# Side-chain replacements in a minibinder against staphostatin B

Target, staphostatin B from Staphylococcus aureus: MYQLQFINLVYDTTKLTHLEQTNINLFIGNWSNHQLQKSICIRHGDDTSHNQYHILFIDTAHQRIKFSSIDNEEIIYILDYDDTQHILMQTSSKQGIGTSRPIVYERLV

Starting binder, 79 residues: MTLEDLFYLYVLPPAEEIEKMTEEQLKQQYDFQVLAAKEEFKQMGIEEDPKAQKEFEQYLKELEKRYKRILKEQRRKRQ

Structure prediction before any mutation:
């Protein structure tokens, strides 16, 4: 049985460049890791969404975004884009000390 | 995801990196591991299962024991 994490990304589109928006769009989709039996569903969200995550940082040079849940802001999620079929997710503290091993997620059709 | 998967995700750094850490940095890493593990356990959706709760409590106790052991060894080596 796969564990499913919903990630509804909330951000102010009026404050983002086109490149930043494109960078966020890389991660939208359904992704899974078979070994951990875990899936993540990453969507565009708004302030009415369940499972809201606020984007904290967009690194267009490295195709990376950082975000946190509105329910637990002390855990920072970091997504790195590898290719159209793979992304990597890590968790970290705000100070960057104590970071999880990266989990590779494969895109689901 | 199992509780054993949590140990896999949150491995301690190699010994060489631990030796370079201050006591404050080591505690910050331990505190983060506890916080992240609690969040992941919540996401598993098995919090109401008494067996899962007991196993998770044991995971947290083992994590604390590892932290204390590492701290003692670090202090001993730095005398």

The site spanned several target strands and loops. The binder's N-terminal segment lay against target Leu36 and Ser100, with binder Leu9 forming a backbone hydrogen bond to target Arg101. On binder helix 3, Phe32 rested against target Thr91, Ser92, Ser93, Gly98 and Thr99, while Glu40 formed a salt bridge with target Lys38.

All structures and binding effects were computed, and none was tested experimentally. Each round made replacements in the best binder so far, called the reference.

## Round 1: glutamine 25 to leucine, glutamine 43 to tyrosine

These replacements were expected to leave binding about the same and were not kept. On helix 3, Leu25 met target Ile97 as glutamine had. Tyr43 added hydrogen bonds to target Gln5, Tyr53 and Tyr77, but binder Met1 lost its backbone bond to target Leu36, possibly offsetting that gain.

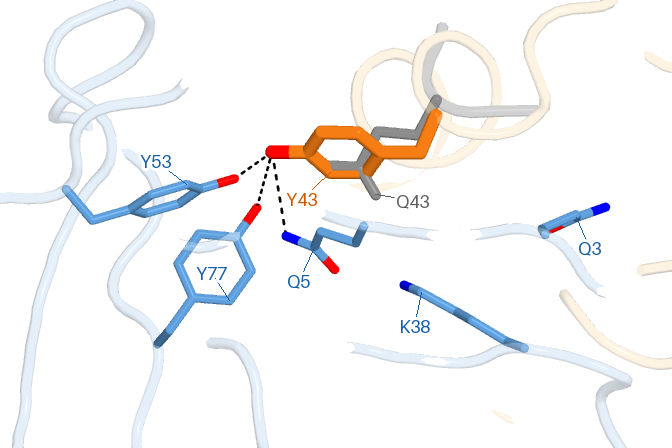
Glutamine 43 to tyrosine near target Gln5, Tyr53 and Tyr77, with the old side chain gray, the new orange and the target blue. Here and below, any dashes link polar atoms that lie close in one sampled model; the description keeps to bonds found in a majority of the models.

## Round 2: tyrosine 8 to aspartate, glutamate 40 to histidine

This pair was expected to hurt binding and was discarded. Binder Tyr8 had lain against target Arg101, and Glu40 had bonded to target Gln3 and Lys38. The variant could not be placed reliably, so loss of the aromatic ring or the salt bridge was only a plausible cause.

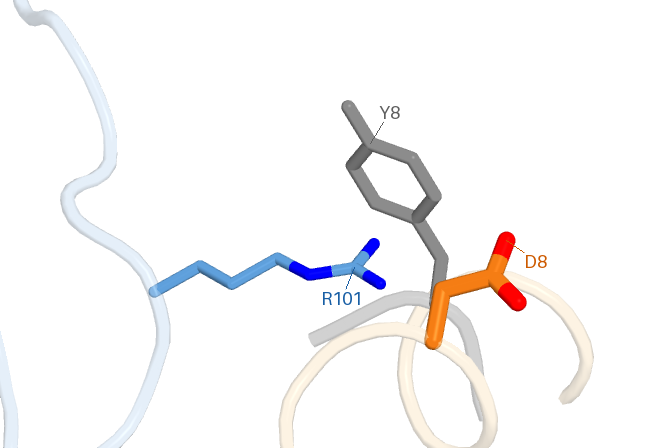
Tyrosine 8 to aspartate beside target Arg101.

## Round 3: aspartate 5 to glutamate, valine 11 to glutamate, proline 50 to lysine

Expected to help binding, this set became the reference. In a binder loop, Glu11 formed a salt bridge with target Arg101, where valine had made no lasting contact. Glu5 preserved packing against target Leu36, and Lys50 on helix 4 stayed off the interface. Charge pairing may have contributed, but no replacement was tested alone.

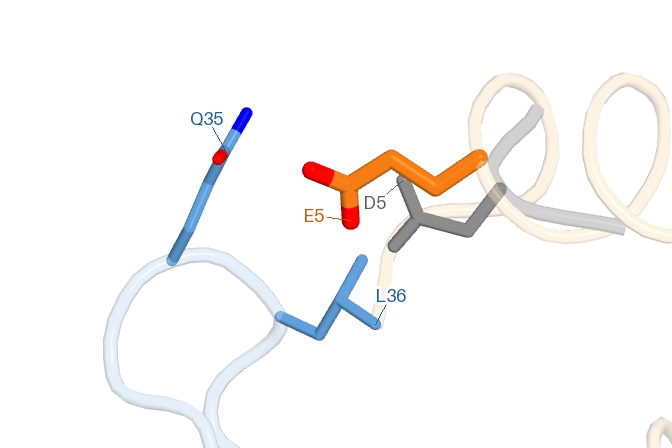
Aspartate 5 to glutamate near target Gln35 and Leu36.

## Round 4: methionine 1 to glutamine, glutamine 33 to threonine, glutamate 40 to tryptophan

The combination was expected to hurt binding greatly and was dropped. Met1 had bonded to the backbone of target Leu36, Gln33 had grazed target Gly98 and Thr99, and Glu40 had paired with target Lys38. No dependable binding mode emerged. As in round 2, removing the acid at position 40 was a possible cause.

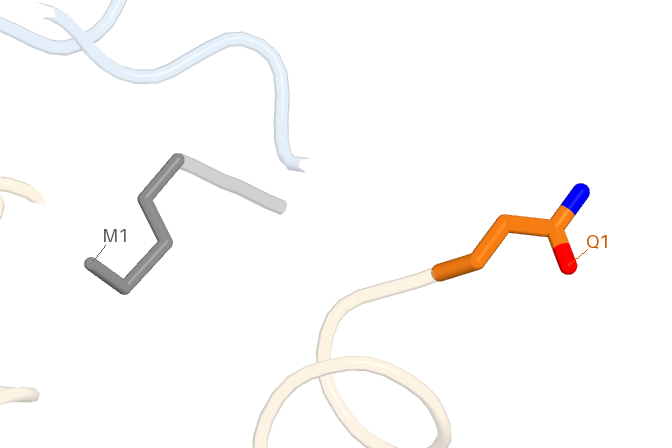
Methionine 1 to glutamine, with the old binder overlaid on the new pose and no target residue near enough to draw.

## Round 5: glutamine 28 to glutamate, glutamine 29 to tyrosine, aspartate 31 to asparagine

These helix 3 replacements were expected to hurt binding, so the reference stood. Glu28 and Tyr29 kept contact with target Ile97 and added target Gln95 and Gly98, respectively, while position 31 remained uninvolved. Binder Leu9 and Leu35 lost some packing, but other contacts appeared, leaving the decline without a clear explanation.

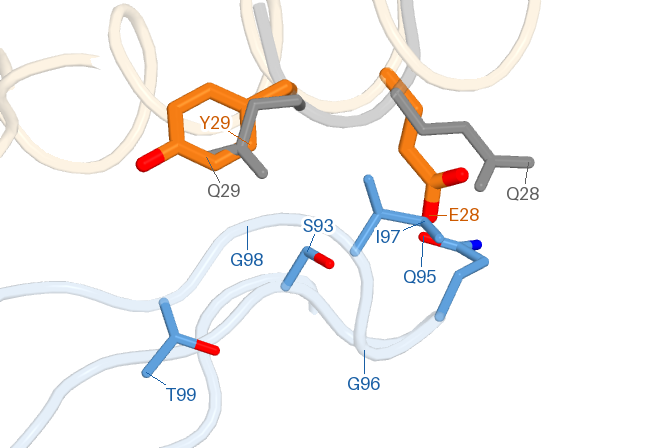
Glutamine 28 to glutamate and glutamine 29 to tyrosine near target Gln95, Ile97 and Gly98.

## Round 6: leucine 9 to tyrosine, phenylalanine 32 to glutamine, leucine 35 to methionine

This set was expected to hurt binding severely and was rejected. Leu9 had fitted against target Arg101 and Ile103, Phe32 against the target patch around Ser92 and Gly98, and Leu35 against target Glu74 and Ile75. The variant's placement was uncertain. Enlarging Leu9 or exchanging the Phe32 ring for a polar amide could have disrupted hydrophobic packing.

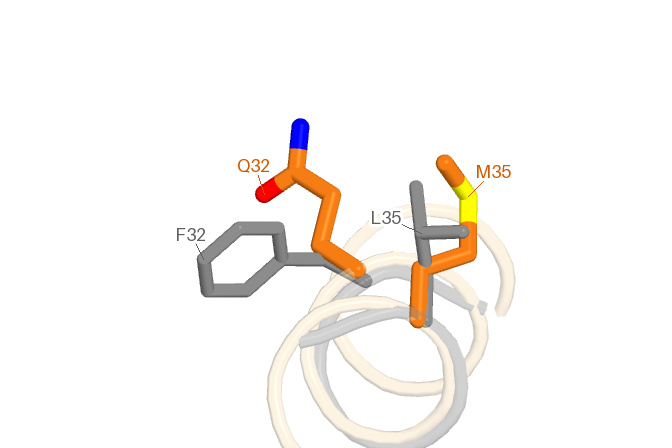
Phenylalanine 32 to glutamine and leucine 35 to methionine, with the old binder overlaid on the new pose and no target residue within drawing range.

## Round 7: glutamate 11 to glycine, glutamine 29 to alanine

Little change in binding was expected, and neither replacement was retained. Gly11 gave up the salt bridge to target Arg101, and Ala29 only brushed target Ile97, where glutamine had packed. This argued against crediting round 3 to that salt bridge alone.

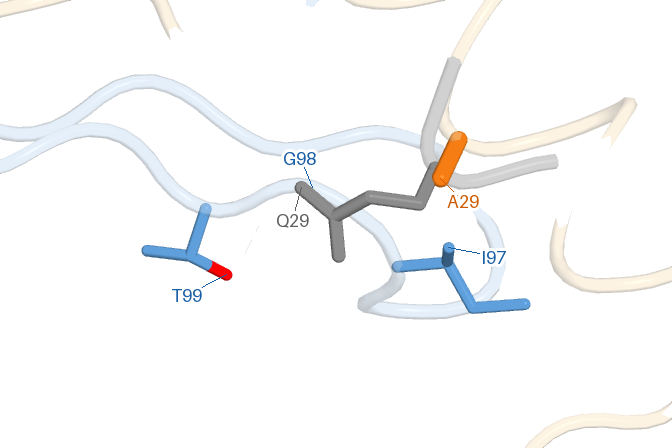
Glutamine 29 to alanine near target Ile97, Gly98 and Thr99.

## Round 8: glutamine 25 to glutamate, glutamine 43 to lysine, tyrosine 59 to lysine

Together these were expected to help binding, and they entered the reference. Lys43 donated a hydrogen bond to target Tyr77, which the shorter glutamine had only skimmed. Glu25 still met target Ile97, and position 59 on helix 4 remained outside the interface. New contacts elsewhere, including binder Phe32 with target Ile75, may also have contributed.

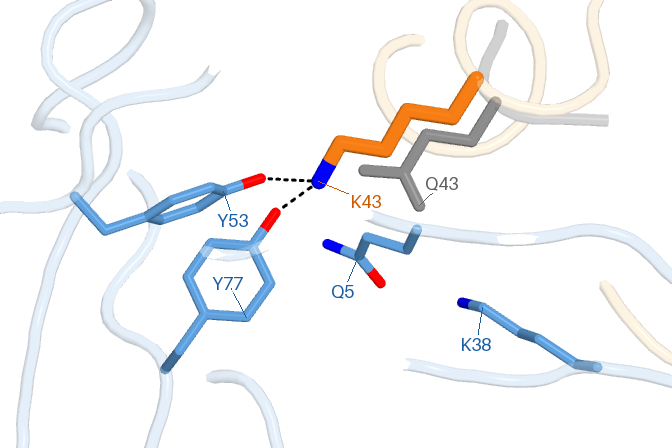
Glutamine 43 to lysine near target Gln5, Lys38, Tyr53 and Tyr77.

## Round 9: glutamine 33 to leucine, glutamate 48 to aspartate

The expected effect was neutral, leaving the reference unchanged. Nonpolar Leu33 could not keep glutamine's hydrogen bond to the backbone of target Thr99. Binder Gln29 gained bonds to the target backbone at Gly98 and Thr99, perhaps compensating. Loop position 48 made no stable contact in either form.

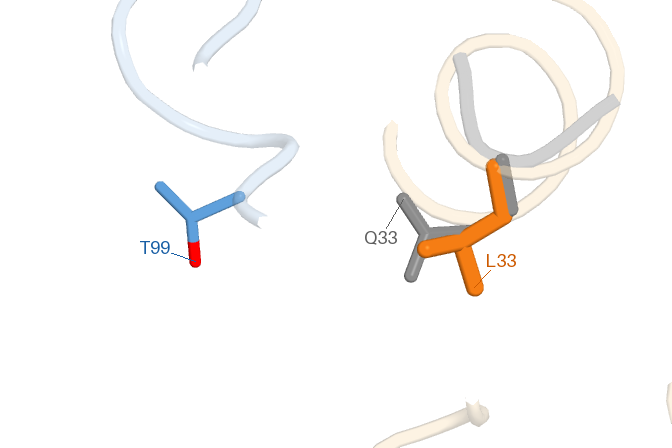
Glutamine 33 to leucine beside target Thr99.

## Round 10: glutamine 29 to alanine, glutamine 33 to leucine

This pairing was expected to help binding and was carried forward. Packing against target Ile97 at position 29 and the bond to target Thr99 at position 33 both gave way to glancing contacts, which did not explain the gain. Alanine and leucine favor helices and might have steadied helix 3, although each had appeared in a neutral round with another partner.

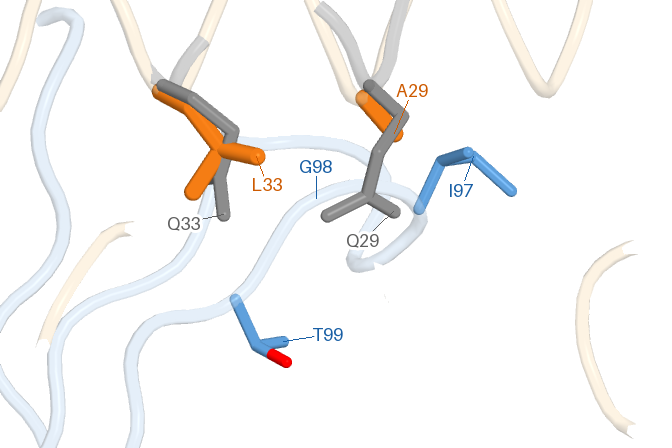
Glutamine 29 to alanine and glutamine 33 to leucine near target Ile97, Gly98 and Thr99.

## Round 11: methionine 1 to phenylalanine, leucine 9 to lysine, phenylalanine 32 to leucine

Expected to hurt binding sharply, these replacements were discarded. Met1 had bonded to target Leu36, while Leu9 and Phe32 had supplied nonpolar packing. The new complex was too uncertain to interpret. Lysine might have been repelled by target Arg101, and leucine might have covered the Phe32 patch less fully.

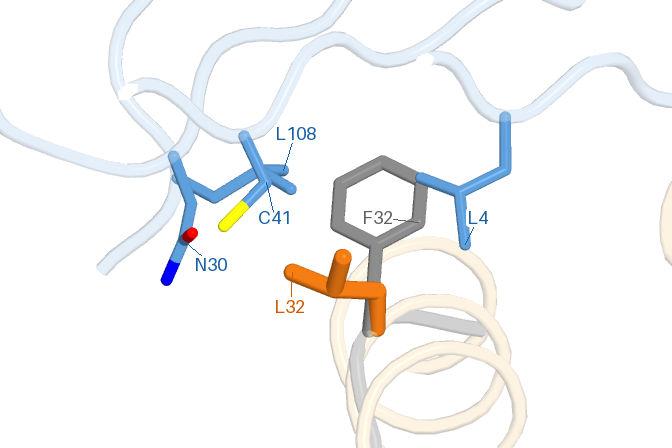
Phenylalanine 32 to leucine near target Leu4, Asn30, Cys41 and Leu108, with the old binder overlaid on the new pose.

## Round 12: glutamate 25 to glutamine, methionine 44 to asparagine

Binding was expected to stay similar, and the reference held. Position 25 met target Ile97 with or without a charge. Asn44, like methionine, only grazed target Gln3, suggesting a peripheral role.

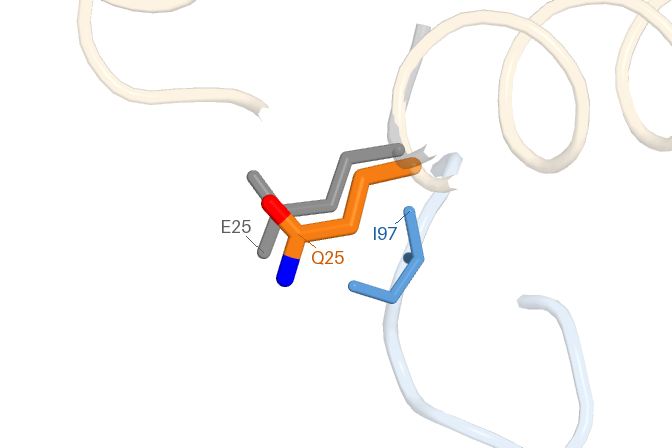
Glutamate 25 to glutamine beside target Ile97.

## Round 13: glutamate 25 to glutamine, alanine 29 to asparagine, glutamate 57 to arginine

This set was expected neither to help nor to hurt, and was not adopted. Gln25 stayed against target Ile97, Asn29 met target Gly98 more fully than alanine had, and position 57 on helix 4 remained off the interface. Alanine thus appeared dispensable at position 29.

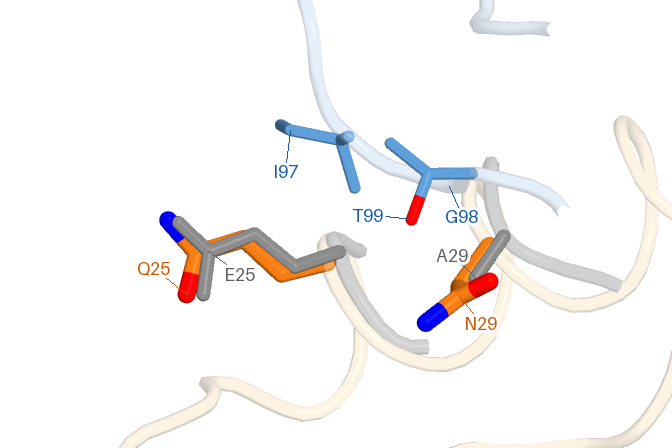
Alanine 29 to asparagine and glutamate 25 to glutamine near target Ile97, Gly98 and Thr99.

## Round 14: glutamate 11 to glycine, leucine 35 to lysine, lysine 43 to glutamine

No appreciable change was expected, so the reference remained. The salt bridge to target Arg101 was lost, but backbone hydrogen bonds linked binder Gly11 and Leu12 to that residue, possibly compensating. Lys35 largely withdrew from target Ile75, while Gln43 kept the bond to target Tyr77.

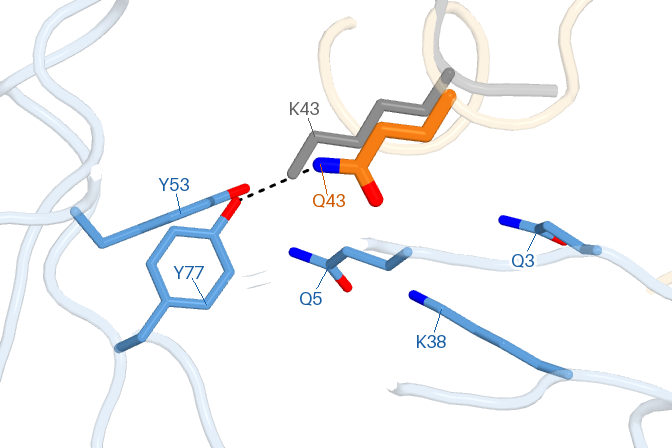
Lysine 43 to glutamine near target Gln5, Tyr53 and Tyr77.

## The final design and the target's preferences

The best design came from round 10 and was predicted to bind far better than the start: MTLEELFYLYELPPAEEIEKMTEEELKQAYDFLVLAAKEEFKKMGIEEDKKAQKEFEQKLKELEKRYKRILKEQRRKRQ

It carried Glu5, Glu11 and Lys50 from round 3, Glu25, Lys43 and Lys59 from round 8, and Ala29 and Leu33 from round 10. Its interface was modeled with confidence.

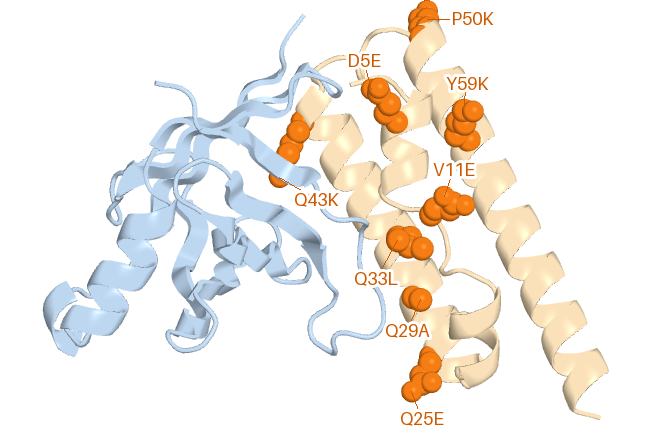
The final complex, with the target pale blue, the binder pale orange and side chains differing from the start as orange spheres.

The predictions favored an aromatic Phe32 against target Ile75, Thr91 to Ser93, Gly98 and Thr99, and an aliphatic Leu9 against target Arg101 and Ile103. They also favored an aromatic Tyr8 beside target Arg101, an acidic Glu40 facing target Lys38, and Met1 at target Leu36. Every set that altered these binder positions was expected to hurt, although none was altered alone.

Elsewhere, the predictions accepted a hydrogen-bonding side chain at position 43 near target Tyr77 and varied residues at positions 11, 25 and 35. They favored a compact residue at 29 together with leucine at 33. They argued against sets that replaced the hydrophobic anchors, removed the Glu40 charge, or combined an acid at 28 with a bulky ring at 29.